A binder at this site has to cover exposed hydrocarbon while satisfying the polar groups around it. The target, a YokE-like PH domain-containing protein from the Terrabacteria group, presents a strand beside a helix, where aliphatic and aromatic side chains mix with amides, acids and accessible backbone.

Target sequence: MNDKVLIQIGCMYKAHLPTLIYIPGQLVLNGHTLVFKSYYTNHNPLNLDIDVKKIIRYQIRKGLLGHKLLIYYNQTWYKFSHFKANELQALVHYIDEIQAN

Starting antibody Fv: VH: QVQLVQSGAEVKKPGASVKVSCKAFGYTSTRYRIHWVRQAPGQGLEWVGWINMDKANTRYAQKFQGRVTMTRDTSISTAYMELSRLRSDDTAVYYCARSLSPGFGGLNSWGQGTMVTVSS VL: DIQMTQSPSSVSASVGDRVTIACQASQYSLDRLNWYQQRPGKAPQLLIYKASKLGSGVPSRFSGSGSGTDFTLTINSLQPEDFATYYCQQSIMGIATFGGGTKLEIK

All structures and binding effects here come from computation, not measurement. Numbering runs sequentially along each chain. Binder residues are marked VH or VL, and unmarked residues belong to the target. Each trial modifies the current lead, initially the starting design, and is compared with it.

## Trial 1: VL 27 and 30

Methionine goes in place of VL Gln27, which has no stable target contact, and isoleucine in place of VL Leu30, which rests against Ile60, Leu88 and Gln89. This variant binds better than the current lead: agree or disagree?

Prediction: Disagree; it binds worse. The complex cannot be modelled reliably, so contacts offer no explanation, and neither change can be singled out.

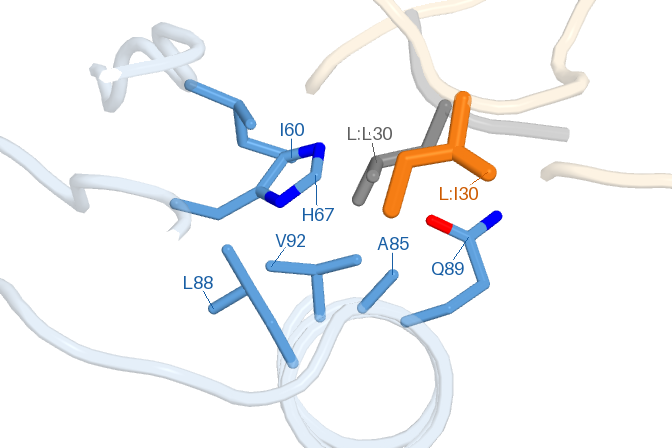
Isoleucine (orange) in place of VL Leu30 (gray), with target residues including Ile60, Leu88 and Gln89 in blue. Only one of the repeated predictions is pictured each time, with dashes for its possible hydrogen bonds; the text counts only contacts that most of the models share.

## Trial 2: VL 28 and 32

VL Tyr28 lies against Ile60, Lys62 and His67, hydrogen bonding to the histidine. VL Arg32 touches Val92, hydrogen bonds to Tyr58 and forms a salt bridge with Asp96. Is binding unchanged with tryptophan in place of VL Tyr28 and tyrosine in place of VL Arg32?

Prediction: No, binding goes down. The new geometry is uncertain, but tyrosine lacks the charge for that salt bridge, which may contribute.

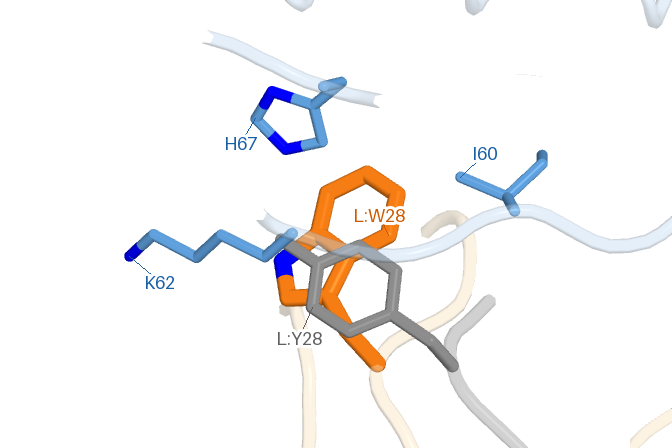
Tryptophan in place of VL Tyr28, with Ile60, Lys62 and His67.

## Trial 3: VL 30

VL Leu30 spans from Ile60 on the strand to Leu88 and Gln89 on the helix. How would binding shift with valine in its place?

Prediction: It would likely weaken. No dependable structure emerges, though valine may simply be too short for the gap.

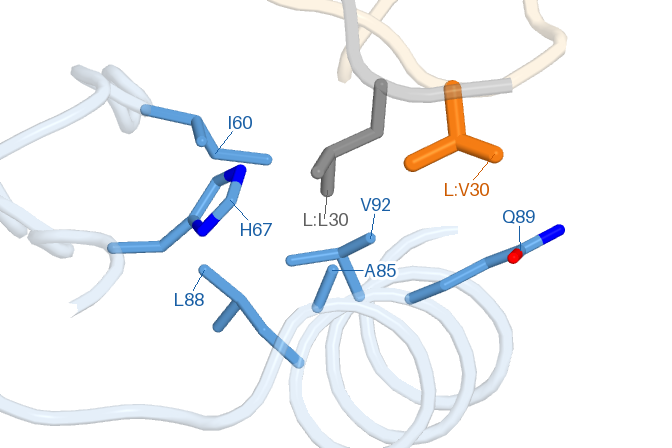
Valine in place of VL Leu30, with Ile60, Leu88 and Gln89.

## Trial 4: VL 28

Aspartate goes in place of VL Tyr28, the ring that meets Ile60, Lys62 and His67. Is binding up, down or flat?

Prediction: Down. The binder's placement is unresolved. Plausibly, an acid near Lys62 cannot make up for the lost aromatic surface. The starting design remains the current lead.

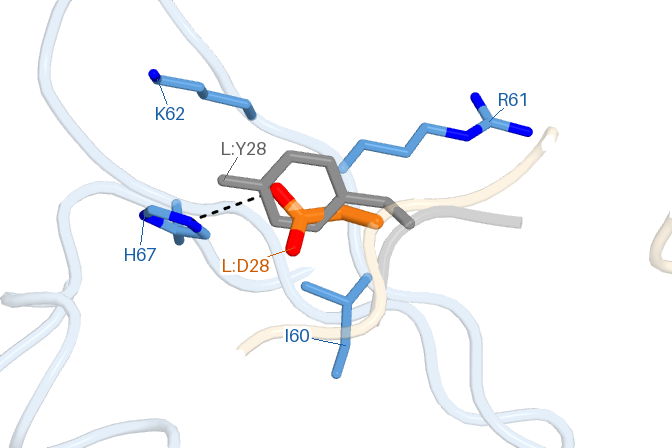
Aspartate in place of VL Tyr28, with Ile60, Lys62 and His67.

## Trial 5: VL 93 and 94

VL Met93 touches Ile56, Arg57, Tyr58 and Gln99, and its backbone hydrogen bonds to Asp96. VL Gly94 has no lasting contact. Glutamine in place of VL Met93 and asparagine in place of VL Gly94 make a better binder: agree or disagree?

Prediction: Agree, it binds better, and both changes carry forward. VL Gln93 contacts Arg57 and Tyr58, keeps the bond to Asp96, and hydrogen bonds to Tyr58 through both backbone and side chain. VL Asn94 touches Asp96 and Ala100 and bonds to the Asp96 backbone. Pairing amides with target backbone probably helps, though credit belongs to the pair.

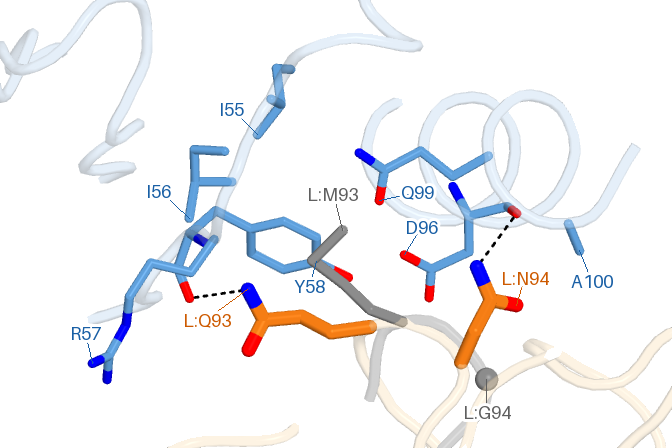
Glutamine and asparagine in place of VL Met93 and VL Gly94, with Arg57, Tyr58, Asp96 and Ala100.

## Trial 6: VL 30

In the current lead, VL Leu30 meets Ile60, Leu88, Gln89 and Val92. Does valine in its place leave binding unchanged in this background?

Prediction: No, binding falls. VL Val30 retains only Gln89, suggesting that the shorter side chain cannot reach the hydrophobic residues.

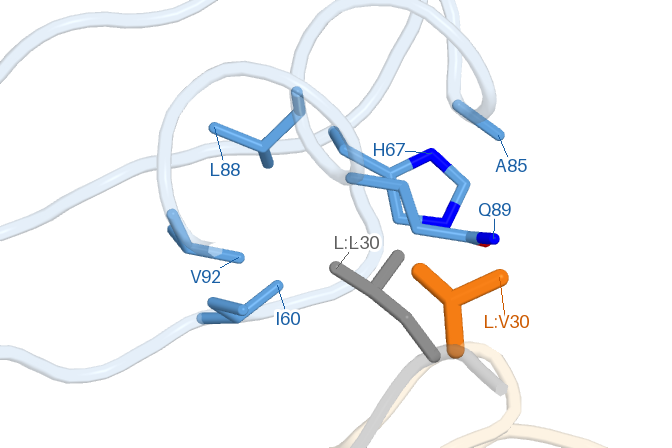
Valine in place of VL Leu30, with Ile60, Leu88, Gln89 and Val92.

## Trial 7: VH 33 and VL 94

VH Arg33 touches Ala100 and hydrogen bonds to Asn101, while VL Asn94 touches Asp96 and Ala100 and bonds to the Asp96 backbone. How would binding shift with leucine in place of VH Arg33 and tryptophan in place of VL Asn94?

Prediction: It would probably weaken. VL Trp94 spreads over Ile55 through Tyr58, Ile95, Asp96 and Gln99, and hydrogen bonds to Asp96. However, VH Leu33 loses hold of the target, and VL Gln93 loses its bond to Asp96. These losses may outweigh the broader coverage.

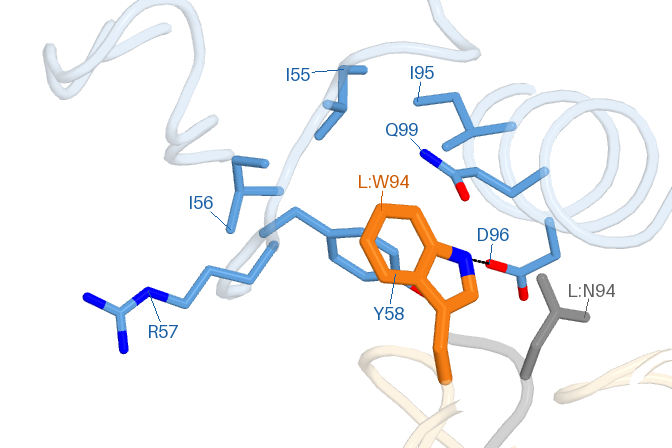
Tryptophan in place of VL Asn94, with Ile55 through Tyr58, Asp96 and Gln99.

## Trial 8: VH 103 and VL 94

Lysine goes in place of VH Gly103, which grazes Glu97, and serine in place of VL Asn94, the partner of Asp96 and Ala100. Is binding up, down or flat?

Prediction: Sharply down. No trustworthy arrangement of the complex is available to explain it. The VH loop may need glycine's flexibility, or serine may fall short of the Asp96 backbone.

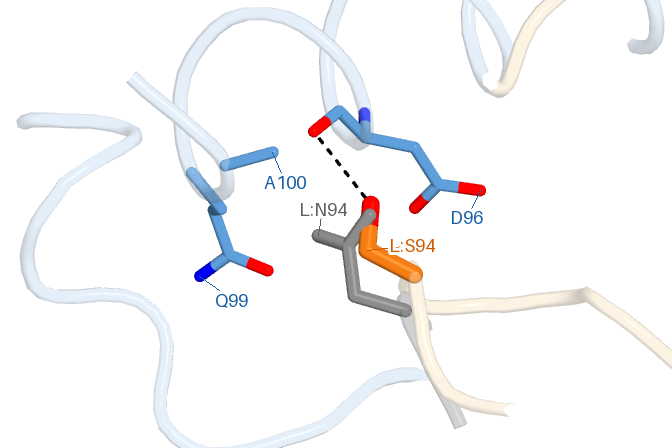
Serine in place of VL Asn94, with Asp96, Gln99 and Ala100.

## Trial 9: VL 92

VL Ile92 sits against Tyr58. Leucine in its place gives a better binder: agree or disagree?

Prediction: Agree, binding improves, and the change joins the current lead. VL Leu92 touches Ile60 as well as Tyr58. Branching farther from the backbone apparently fits the same amount of hydrocarbon more closely to the strand.

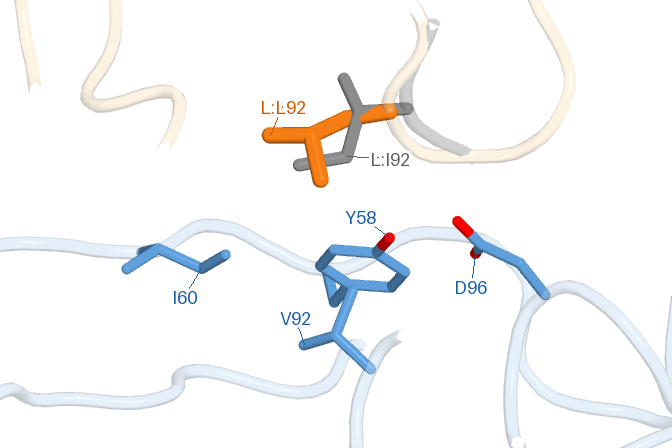
Leucine in place of VL Ile92, with Tyr58 and Ile60.

## Trial 10: VH 57 and VL 92

VH Asn57 hydrogen bonds to the Ala100 backbone, and VL Leu92 covers Tyr58 and Ile60. Does binding stay the same with methionine in place of VH Asn57 and aspartate in place of VL Leu92?

Prediction: No, it declines. VH Met57 trades the hydrogen bond for contact with Gln99 and Ala100. VL Asp92 only brushes Asp96, and the VL Gln93 backbone loses its bond to Tyr58. Lost hydrogen bonds and an acid facing a nonpolar patch could both contribute.

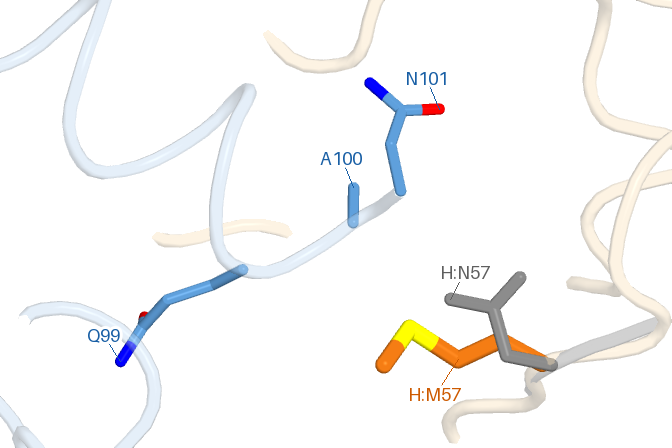
Methionine in place of VH Asn57, with Gln99, Ala100 and Asn101.

## Trial 11: VL 28 and 31

VL Tyr28 engages Ile60, Lys62 and His67, while VL Asp31 now only skims Gln89. How would binding respond to glutamine in place of VL Tyr28 and tyrosine in place of VL Asp31?

Prediction: It would likely weaken. VL Tyr31 leans on Gln89 and bonds to it through its own backbone, but VL Gln28 keeps only Ile60. As in trial 4, removing the VL 28 ring is a plausible cost.

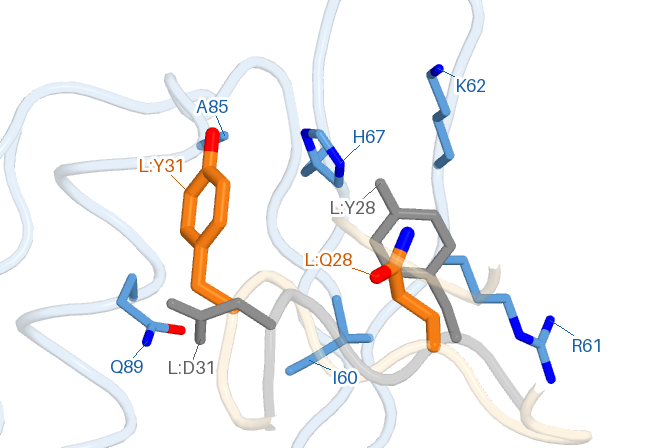
Glutamine and tyrosine in place of VL Tyr28 and VL Asp31, with Ile60, Lys62, His67 and Gln89.

## Trial 12: VH 101 and VL 30

Glycine goes in place of VH Ser101, which lightly touches Asn101, and aspartate in place of VL Leu30, now against Ile60, Gln89 and Val92. Up, down or flat?

Prediction: Down by a large margin. VH Gly101 has no stable contact, and VL Asp30 scarcely reaches Gln89. A carboxylate probably suits this hydrophobic patch poorly, although the VH change may share responsibility.

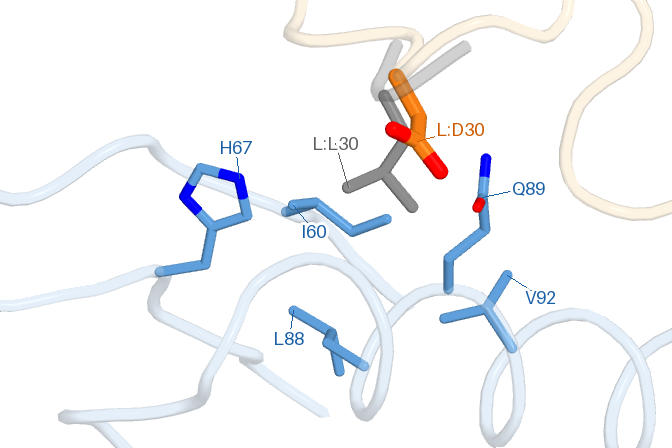
Aspartate in place of VL Leu30, with Ile60, Gln89 and Val92.

## Trial 13: VL 30

Phenylalanine goes in place of VL Leu30, which contacts Ile60, Gln89 and Val92. This variant outperforms the current lead: agree or disagree?

Prediction: Agree, it binds better and becomes the current lead. VL Phe30 keeps those partners and adds Leu88. Nearby, VL Gln27 gains a hydrogen bond to the Ile60 backbone, while VL Leu92 loses touch with Ile60. The larger ring likely fills the space between strand and helix more completely.

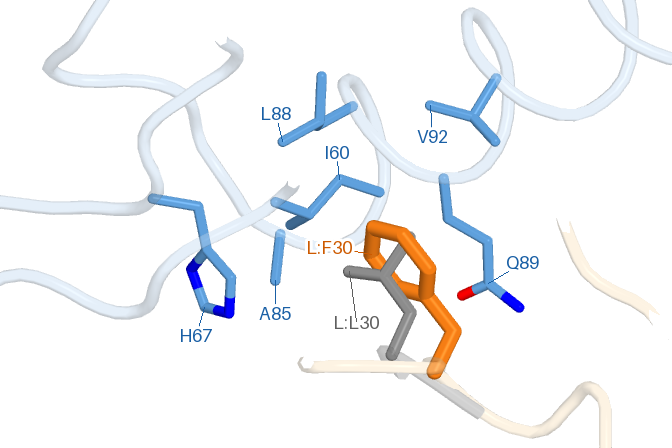
Phenylalanine in place of VL Leu30, with Ile60, Leu88, Gln89 and Val92.

## Trial 14: VL 30 and 91

VL Phe30 covers Ile60, Leu88, Gln89 and Val92, whereas VL Ser91 has no consistent partner. Is binding unchanged with leucine in place of VL Phe30 and glycine in place of VL Ser91?

Prediction: No, it drops. VL Leu30 misses Leu88, and VL Gly91 merely grazes Asp96. Hydrogen bonds from VL Gln27 to Ile60 and from VL Asp31 to Gln89 disappear. This fits a preference for phenylalanine, though glycine's effect is not isolated.

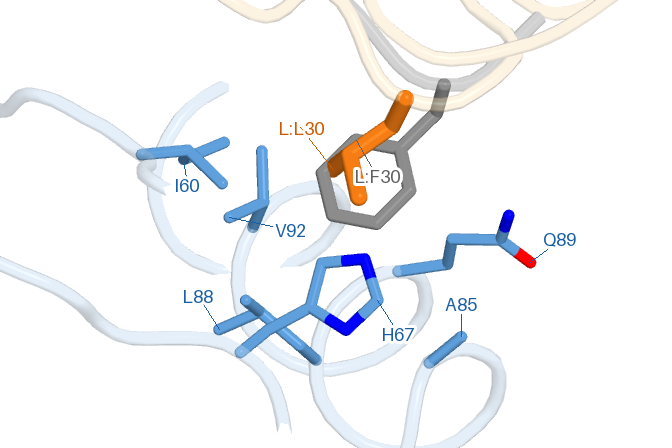
Leucine in place of VL Phe30, with Ile60, Leu88, Gln89 and Val92.

## Trial 15: VL 27 and 92

VL Gln27 touches Gln59 and bonds to the Ile60 backbone, and VL Leu92 rests on Tyr58. How would binding shift with serine in place of VL Gln27 and asparagine in place of VL Leu92?

Prediction: It would probably weaken. VL Ser27 hardly reaches Ile60, VL Asn92 only skims Tyr58, and the VL Gln93 backbone loses its bonds to Tyr58 and Asp96. A looser fit along the strand seems to outweigh contacts gained elsewhere.

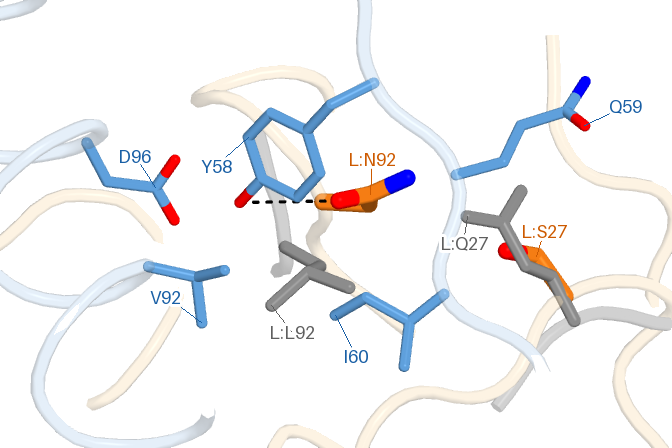
Asparagine and serine in place of VL Leu92 and VL Gln27, with Tyr58, Gln59 and Ile60.

## Trial 16: VH 33 and VL 91

Tryptophan goes in place of VH Arg33, now in marginal contact with Ala100, and aspartate in place of VL Ser91, which has no stable contact. Up, down or flat?

Prediction: Up, and both changes are kept. VH Trp33 lies against Ala100 and Asn101 and hydrogen bonds to the Ala100 backbone, while VL Asp91 just brushes Asp96. VH Ser101 gains a bond to Glu97, and VL Asn94 loses contact with Ala100. The indole's broad face and NH donor may suit the helix end, but the two changes are not tested separately.

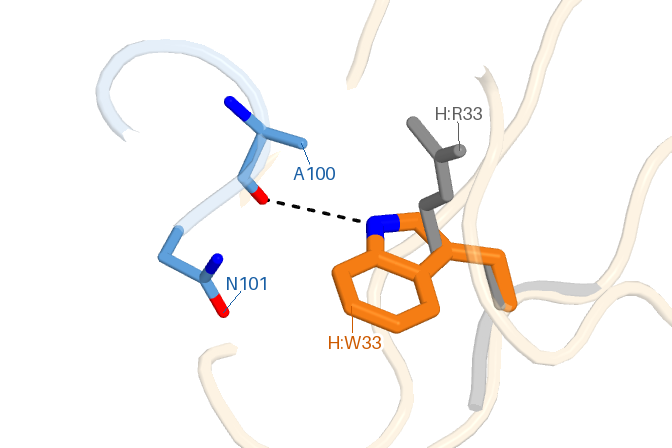
Tryptophan in place of VH Arg33, with Ala100 and Asn101.

## What this target wants

The best design overall carries VH Trp33, VL Phe30, VL Asp91, VL Leu92, VL Gln93 and VL Asn94. It is predicted to bind far better than the start, with a confidently modelled interface.

Final design: VH: QVQLVQSGAEVKKPGASVKVSCKAFGYTSTRYWIHWVRQAPGQGLEWVGWINMDKANTRYAQKFQGRVTMTRDTSISTAYMELSRLRSDDTAVYYCARSLSPGFGGLNSWGQGTMVTVSS VL: DIQMTQSPSSVSASVGDRVTIACQASQYSFDRLNWYQQRPGKAPQLLIYKASKLGSGVPSRFSGSGSGTDFTLTINSLQPEDFATYYCQQDLQNIATFGGGTKLEIK

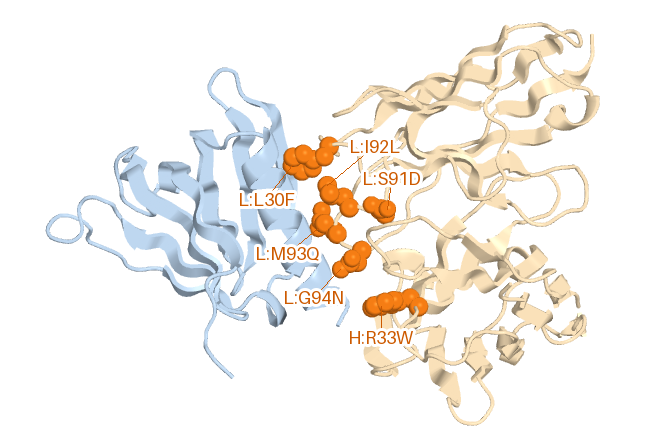
The final complex, with the target pale blue, the binder pale orange and side chains that differ from the start as orange spheres.

Between strand and helix, the predictions favor a large hydrophobic side chain at VL 30, with phenylalanine the best tried. Along the strands, they favor tyrosine at VL 28 against Ile60, Lys62 and His67, and leucine at VL 92 against Tyr58.

Around that patch, they favor hydrogen bonds to target backbone: amides at VL 93 and VL 94 for Tyr58 and Asp96, and VH Trp33 alongside VH Asn52 and VH Asn57 for Ala100. VL Arg32 supplies a positive charge opposite Asp96. These preferences are less certain, resting on paired changes or modelled contacts alone.

The predictions argue against short or beta-branched residues at VL 30 and aspartate at VL 28. Paired changes also caution against an acid at VL 30, polar residues at VL 92, lysine at VH 103, and extra bulk gained at the expense of existing hydrogen bonds.